The target is a tetratricopeptide (TPR) repeat protein from Armatimonas.

Target sequence: MADDVATRFQEAIQYRINGNYDAAVPLFKSVIAEQPNNADAYHELGLVFSFLVTDDCLPTLEYACKLAPHNLVYIMSYGKALAMFGEFERAKQMFQWVLKADPFNDDAQTQLDFLKDF

Starting minibinder sequence: SKQKRKEVKIVFILADKLEKILPNNPKAQALVAEIRALAKKAEAGGEDADEYLERAKHAIRLIFAIYYYEN

Structure prediction before any mutation:
Amino acid sequence: MADDVATRFQEAIQYRINGNYDAAVPLFKSVIAEQPNNADAYHELGLVFSFLVTDDCLPTLEYACKLAPHNLVYIMSYGKALAMFGEFERAKQMFQWVLKADPFNDDAQTQLDFLKDF
Amino acid sequence: SKQKRKEVKIVFILADKLEKILPNNPKAQALVAEIRALAKKAEAGGEDADEYLERAKHAIRLIFAIYYYEN
């Protein structure tokens, strides 16, 4: 059971939820190795890197967005990571894109308002 | 340098905004105080100014993580 990729992915998510980021990273990487187009796995790994406050989150979340370019959750995660690392113009572009697709997205509006002076 | 002075100003602006958005988070408020102290040291110049600025930027990233994932 623990050896199939779907079970391993859920186990990695459980490590992330429990704050065991160091245990989650290698599991998500092994999922990606078997499923190199699994956008959810890149998004999850990118979130873990964001919680760890490491700039590895940026290319990881960017790739999740490339694999699923209309997933507004991934775009929000990428925008937040961009803001965290000082990429304010790019972050604003991501939040504006979310608002264009979902004009009632309060989180995107809040983030755009926070960054408006940058 | 002019670029470093601009970065220091951005750091102070972010500290002010983050202080206001997380007013009741003691961890965030302690980090804001640290950021301001580091930015003042970077603003004063000297051979350690770049290190103080990088430490301030790291503390900003920690507050963003609190804001996005713990708030």
């Amino acid at each position: 059971m623990a050896d199939d990729v779907a079970t391993r992915f859920q186990e990695a998510i459980q490590y992330r939820i429990n704050g065991n980021y160091d245990a989650a990273v290698p599991l998500f990487k092994s999922v990606i190795a078997e499923q190199p187009n699994n956008a959810d796995a890149y998004h999850e790994l990118g979130l873990v890197f964001s919680f760890l406050v490491t700039d590895d989150c940026l290319p990881t979340l960017e790739y999740a967005c490339k694999l699923a370019p209309h997933n507004l959750v991934y775009i929000m995660s990428y925008g937040k990571a961009l803001a965290m690392f000082g990429e304010f113009e790019r972050a604003k572009q991501m939040f504006q894109w979310v608002l264009k697709a979902d004009p009632f997205n309060d989180d995107a509006q809040t983030q755009l308002d926070f960054l408006k002076d940058f | 340098s002019k670029q470093k002075r601009k970065e220091v100003k951005i750091v102070f602006i972010l500290a002010d905004k983050l202080e206001k958005i997380l007013p009741n988070n003691p961890k965030a408020q302690a980090l804001v105080a640290e950021i301001r102290a580091l930015a003042k040291k970077a603003e004063a110049g000297g051979e350690d100014a770049d290190e103080y600025l990088e430490r301030a930027k790291h503390a900003i990233r920690l507050i963003f993580a609190i804001y996005y994932y713990e708030n």

Every structure and outcome described here comes from computation, and none from measurement.

## Design 1: Leu14Tyr

The model's output for Leu14Tyr is greatly impaired binding to the target. Leu14, in the binder's first helix, rests against target Phe88 and Phe118, as does the tyrosine. Its neighbours shift, however: binder Ile13 leaves target Phe118, and binder Lys17 loses its hydrogen bond and packing with target Phe114. The larger ring probably displaces the helix, and new contacts from binder Phe64 and Tyr67 do not compensate. The starting design remains the incumbent, the best so far.

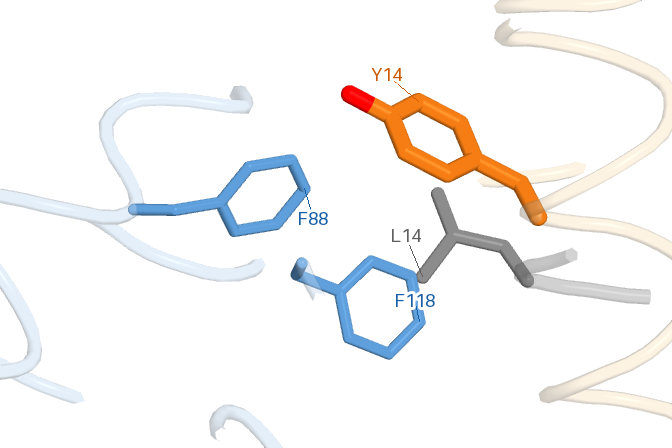
Leu14Tyr beside target Phe88 and Phe118, with the old side chain in gray, the new one in orange and target residues in blue. Here and below, any dashes link polar atoms that lie close in one sampled model; the description keeps to bonds found in a majority of the models.

## Design 2: Lys17Met

Lys17Met is predicted to make the design bind far worse. In the first helix, Lys17 forms a salt bridge with target Asp117, hydrogen-bonds to the backbone of target Phe114, and lies against that residue and Phe118. Methionine offers a similarly flexible chain but no charged tip, and the model finds no reliable placement for this binder. The lysine's polar interactions probably help fix the helix in position.

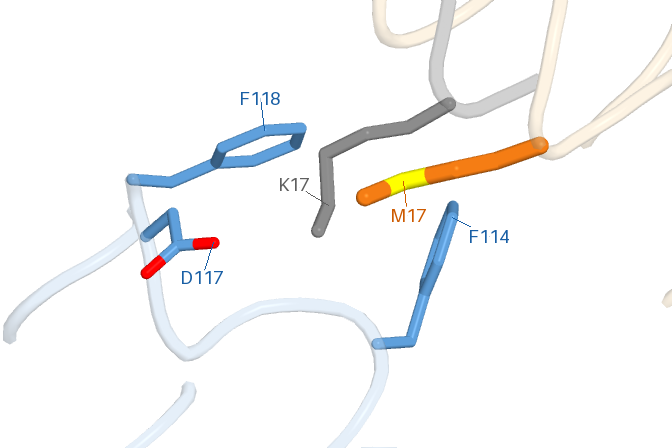
Lys17Met with target Phe114, Asp117 and Phe118.

## Design 3: Ile13Phe

The Ile13Phe variant shows poorer predicted binding. The isoleucine, also in the first helix, sits against target Phe118, whereas phenylalanine only grazes target Asp117. Binder Lys17 and Leu18 both lose hold of target Phe114, although binder Phe64 and Tyr67 gain aromatic contacts. As with Leu14Tyr, extra bulk here seems to unseat the neighbouring residues.

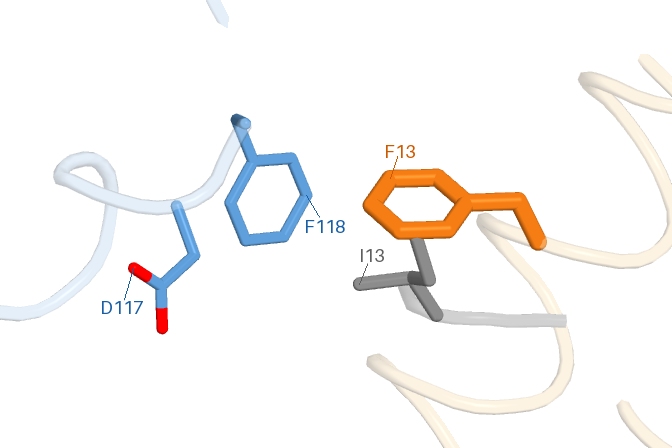
Ile13Phe with target Asp117 and Phe118.

## Design 4: Arg61Ile

For Arg61Ile, the model reports impaired binding. Arg61, in the binder's third helix, lies across target Val53, Met84 and Phe85. Isoleucine touches the same hydrophobic patch, and the only contact lost is between binder Phe64 and target Ala83. The contacts explain little here; arginine's reach or charge may matter even without a salt bridge.

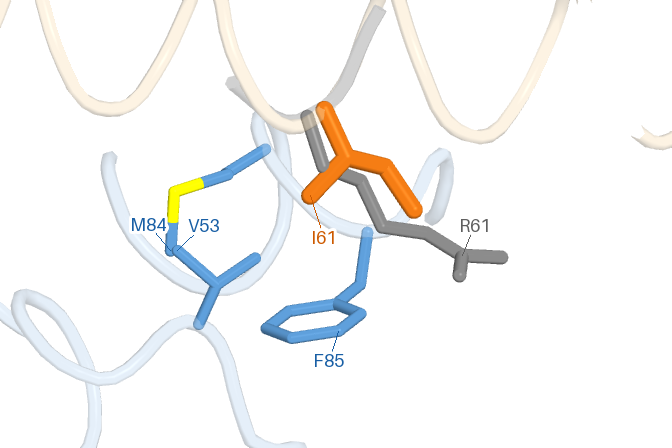
Arg61Ile with target Val53, Met84 and Phe85.

## Design 5: Tyr68Gln

Tyr68Gln is expected to make the design bind much worse. In the third helix, Tyr68 leans on target Lys80 and Gln111 and hydrogen-bonds to the latter. Glutamine keeps only the Lys80 contact. Elsewhere, binder Leu14 parts from target Phe88, and binder Phe64 from target Ala83. This suggests that the broad ring helps seat the binder beyond its own immediate surroundings.

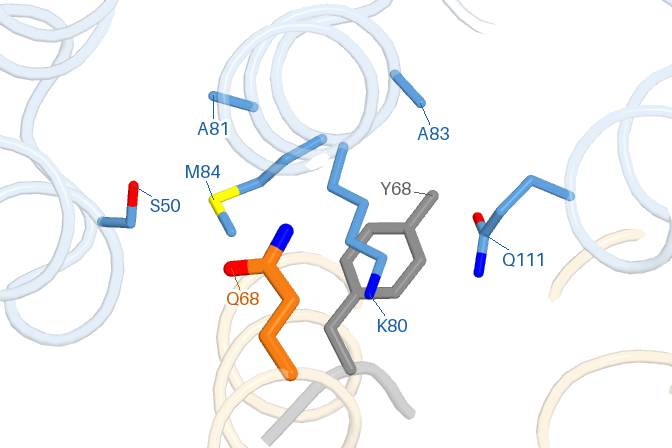
Tyr68Gln among target residues including Lys80, Ala83 and Gln111.

## Design 6: Leu62Ser

The Leu62Ser variant shows essentially unchanged binding in the prediction. This third-helix position only brushes target Val53, whether it holds leucine or the small, polar serine. A residue at the rim probably has little binding contribution to lose. With no clear gain, the incumbent keeps Leu62.

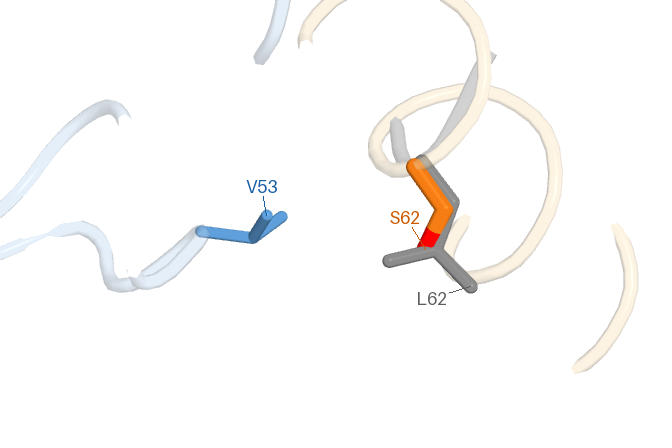
Leu62Ser with target Val53.

## Design 7: Tyr68Arg

The computed result for Tyr68Arg is severely impaired binding. Where tyrosine meets target Lys80 and Gln111, arginine gives a complex too uncertain for its contacts to be read. Loss of the aromatic ring is a plausible cause, as with glutamine, and a positive charge near target Lys80 may add repulsion.

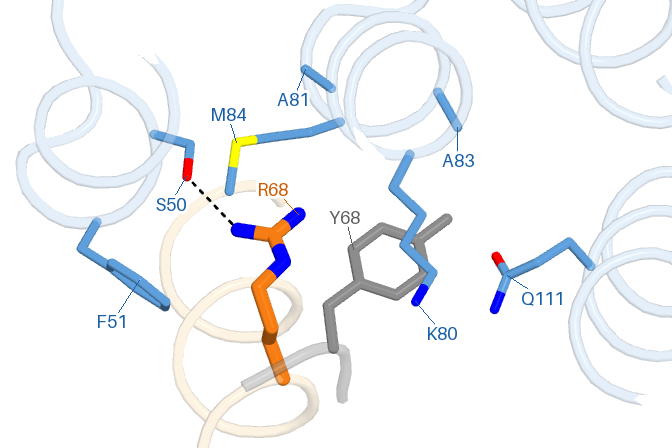
Tyr68Arg among target residues including Lys80, Met84 and Gln111.

## Design 8: Tyr67Pro

In the model, Tyr67Pro makes the design bind far worse. Binder Tyr67 touches and hydrogen-bonds to target Gln111, while the proline variant cannot be placed with confidence. Proline removes that side chain and also lacks the backbone NH that a helix uses for its own hydrogen bonds. It may therefore distort the end of the third helix, and this design cannot separate the two effects.

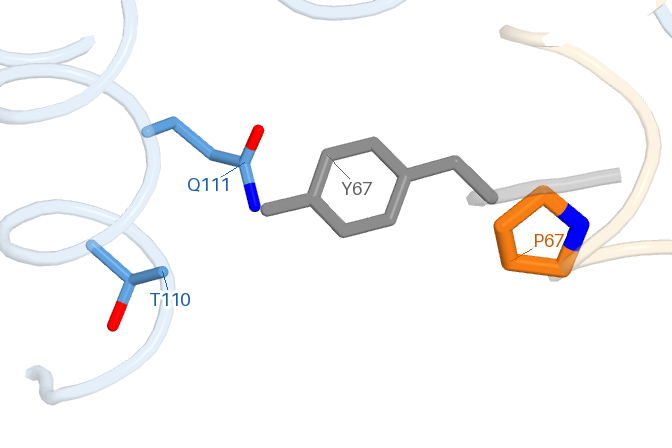
Tyr67Pro, overlaid on the incumbent's pose, with target Thr110 and Gln111.

## Design 9: Arg61Leu

The Arg61Leu variant shows much poorer predicted binding. Leucine looks chemically suited to arginine's partners, target Val53, Met84 and Phe85, yet no dependable arrangement of the complex emerges. Together with Arg61Ile, this suggests that a shorter, branched hydrocarbon cannot stand in for the long, charged side chain. Why leucine fares especially badly is unclear.

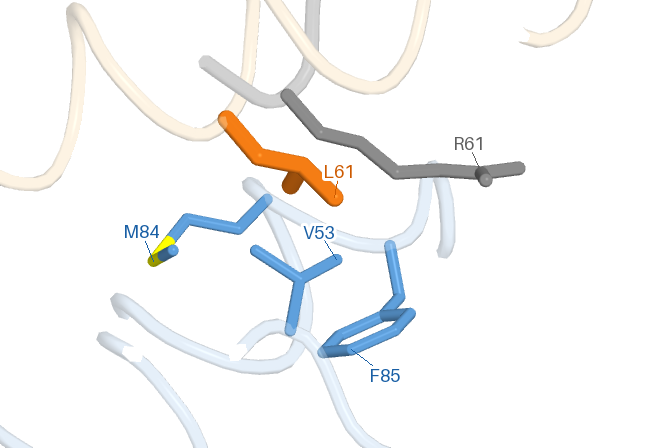
Arg61Leu with target Val53, Met84 and Phe85.

## Design 10: Ala65Lys

The model's output for Ala65Lys is improved binding to the target. From the third helix, alanine scarcely reaches target Val53 and Met84. Lysine extends against target Phe51 and Val53 and donates a hydrogen bond to the Phe51 backbone. It appears to use space that alanine leaves empty. This design becomes the incumbent.

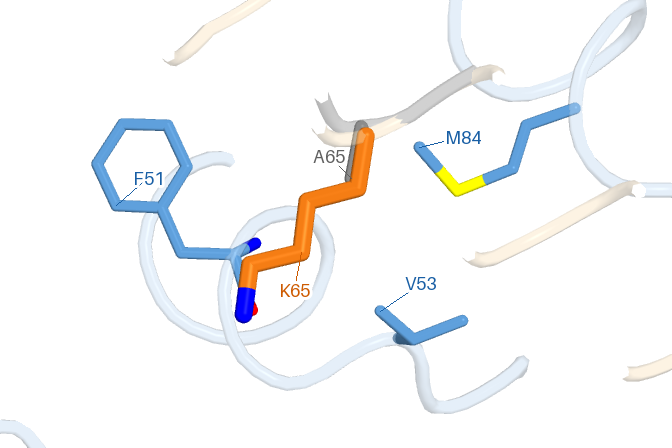
Ala65Lys with target Phe51, Val53 and Met84.

## Design 11: Tyr68Gly

Tyr68Gly is predicted to make the new incumbent bind far worse. Glycine leaves no side chain to meet target Lys80 and Gln111, and the binder's position on the target becomes uncertain. The missing ring is again the likely cause, perhaps compounded by glycine's tendency to loosen a helix. Tyr68 stays.

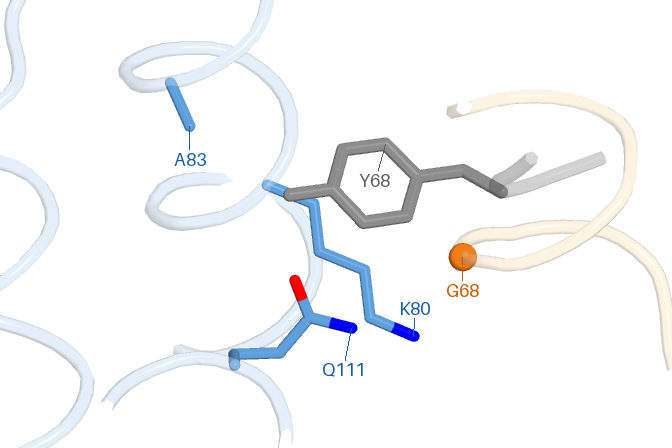
Tyr68Gly with target Lys80, Ala83 and Gln111.

## Design 12: Lys65Ile

The Lys65Ile variant shows better modelled binding. Isoleucine gives up lysine's hydrogen bond and its contact with target Val53, settling against target Ser50, Phe51 and Met84. Binder Ile10 now reaches target Phe88, and binder His58 reaches target Val53. Meanwhile, binder Tyr68 loses its hydrogen bond to target Gln111, and binder Tyr69 leaves target Ser50. Nonpolar packing in this largely hydrophobic patch seems to outweigh the lost polar interactions. Ile65 is carried forward.

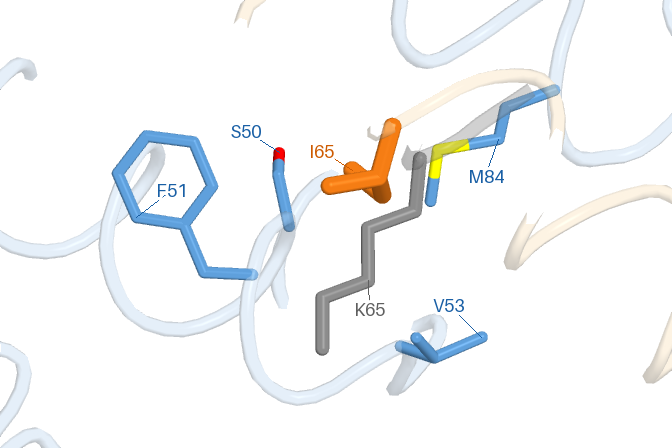
Lys65Ile with target Ser50, Phe51, Val53 and Met84.

## Design 13: Leu18Gln

For Leu18Gln, the prediction is impaired binding. Leu18, in the first helix, presses on target Phe114, which glutamine hardly touches. Binder Tyr67 also loses its packing and hydrogen bond with target Gln111. A polar amide is probably a poorer partner for the target's aromatic ring than leucine's hydrocarbon, and the change is dropped.

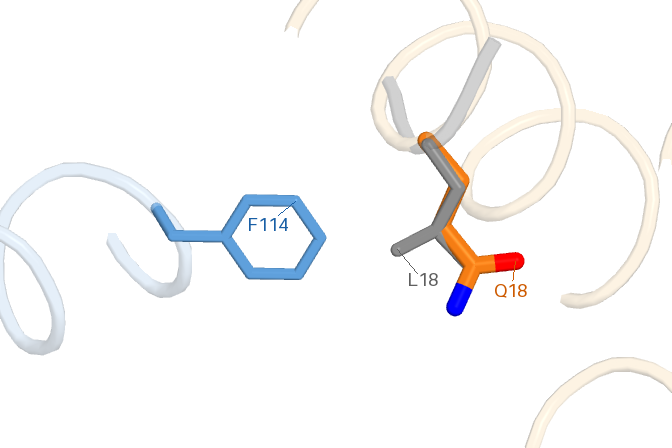
Leu18Gln with target Phe114.

## Design 14: Leu18Phe

Leu18Phe is computed to make the design bind better. Phenylalanine keeps the contact with target Phe114, and binder Leu14 now meets that residue too. The likely benefit is a more complete nonpolar enclosure of the target's ring, which also fits the setback with glutamine. Phe18 joins Ile65 in the incumbent.

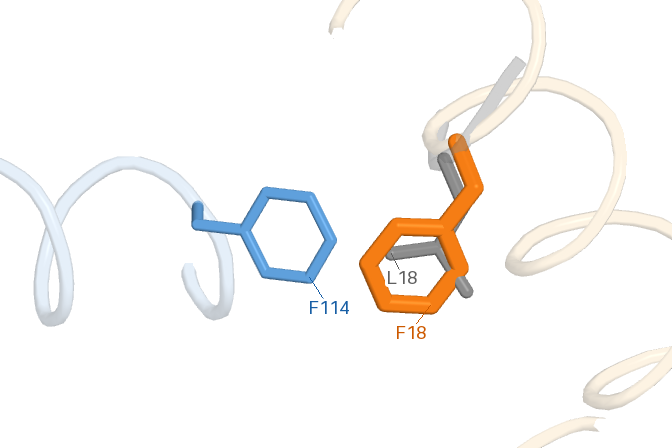
Leu18Phe with target Phe114.

## Design 15: Tyr68Phe

The model reports essentially unaltered binding for Tyr68Phe. Phenylalanine preserves the contacts with target Lys80 and Gln111 and adds target Ala83. Set beside glutamine, arginine and glycine, it points to the ring as the important feature. Note that this incumbent already lacks the hydrogen bond from Tyr68, so the hydroxyl looks dispensable in this setting but might matter in another. The incumbent keeps tyrosine.

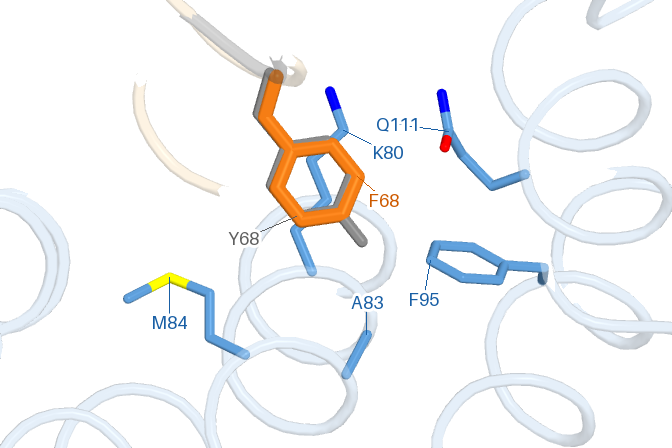
Tyr68Phe among target residues including Lys80, Ala83 and Gln111.

## Design 16: Ile65Met

With Ile65Met, the design is expected to bind much as before. Methionine retains target Met84 but trades target Ser50 and Phe51 for Val53. Binder Leu62 replaces binder His58 against that valine, and binder Tyr67 loses a contact with target Phe114. These exchanges apparently balance, suggesting that the patch accepts more than one nonpolar shape. Ile65 stays.

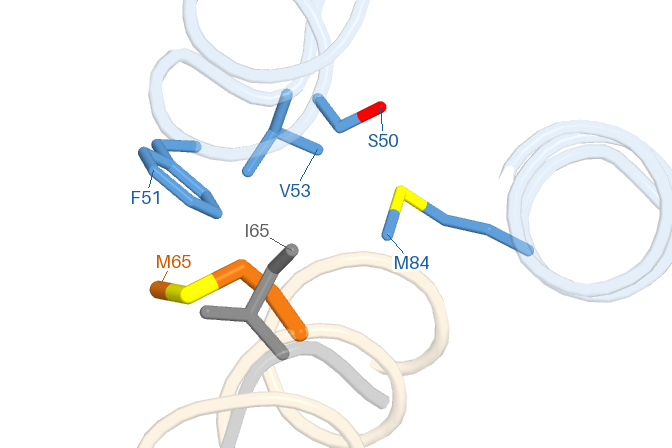
Ile65Met with target Ser50, Phe51, Val53 and Met84.

## Design 17: Ile65Leu

The Ile65Leu variant shows about the same predicted binding. Leucine holds on to target Phe51 and Met84 and loses only target Ser50. As with methionine, sufficient hydrophobic bulk seems to count for more than the exact branching of the side chain. The incumbent is unchanged.

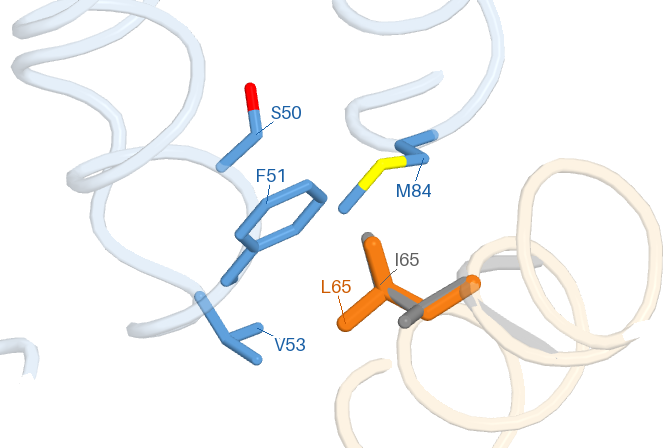
Ile65Leu with target Ser50, Phe51, Val53 and Met84.

## Design 18: Leu14Tyr

For Leu14Tyr, now made alongside Phe18 and Ile65, the model gives greatly impaired binding. In this incumbent, Leu14 lies against target Phe114 and Phe118, whereas tyrosine meets target Phe88 and Phe118. A large loss in both settings suggests that the bulky, hydroxyl-bearing ring itself fits poorly among these phenylalanines. Leucine is retained.

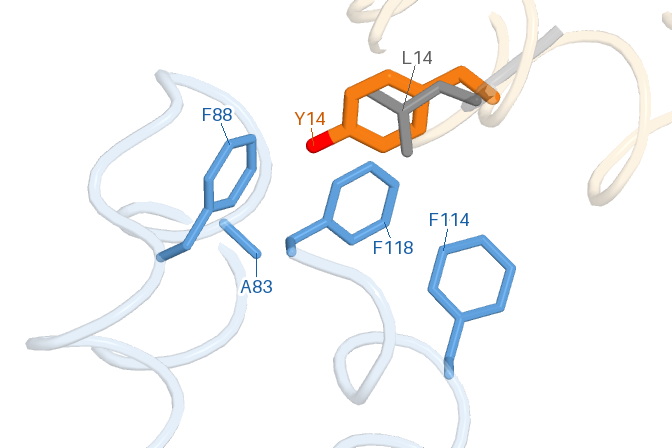
Leu14Tyr with target Ala83, Phe88, Phe114 and Phe118.

## What the predictions favor

The best design overall is Design 14, which differs from the start by Leu18Phe and Ala65Ile. It is predicted to bind far better than the starting design, and its interface is modelled with confidence.

Final sequence: SKQKRKEVKIVFILADKFEKILPNNPKAQALVAEIRALAKKAEAGGEDADEYLERAKHAIRLIFIIYYYEN

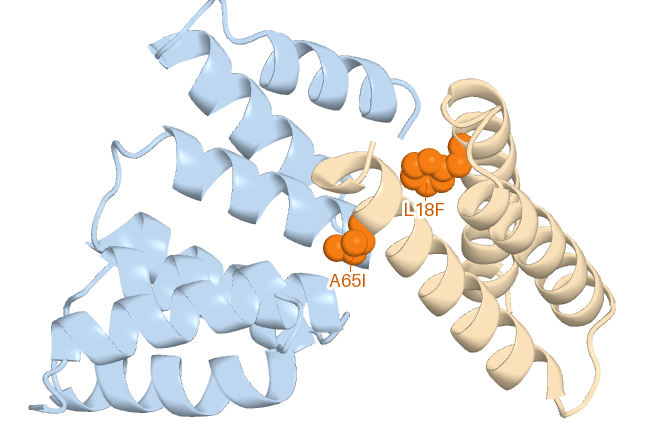
The whole final complex, with the target in pale blue, the binder in pale orange and the side chains that differ from the start as orange spheres.

The predictions favor a mostly hydrophobic face built from the binder's first and third helices. On the first, Ile10, Ile13, Leu14, Phe18 and Ile21 cover the target's aromatic patch of Phe88, Phe114 and Phe118. Binder positions 13 and 14 do better with their aliphatic side chains than with the rings tried there, while position 18 prefers phenylalanine to leucine, and leucine to glutamine. Position 17 favors lysine, whose charged tip engages target Asp117 and the backbone of target Phe114.

On the third helix, the long Arg61 is favored over target Val53, Met84 and Phe85. Binder position 65 wants a sizeable nonpolar side chain beside target Met84, with isoleucine, leucine and methionine about equal. Position 68 wants an aromatic ring, tyrosine or phenylalanine, against target Lys80 and Gln111, and binder Tyr67 supplies a hydrogen bond to that glutamine. Binder Phe64 spans target Ala83, Met84 and Phe114, though no design tests it, and the peripheral position 62 tolerates serine.

The changes to avoid, by these predictions, are aromatic bulk at binder positions 13 and 14, removal of the charge at 17, a polar amide at 18, shorter branched side chains at 61, proline at 67 and loss of the ring at 68.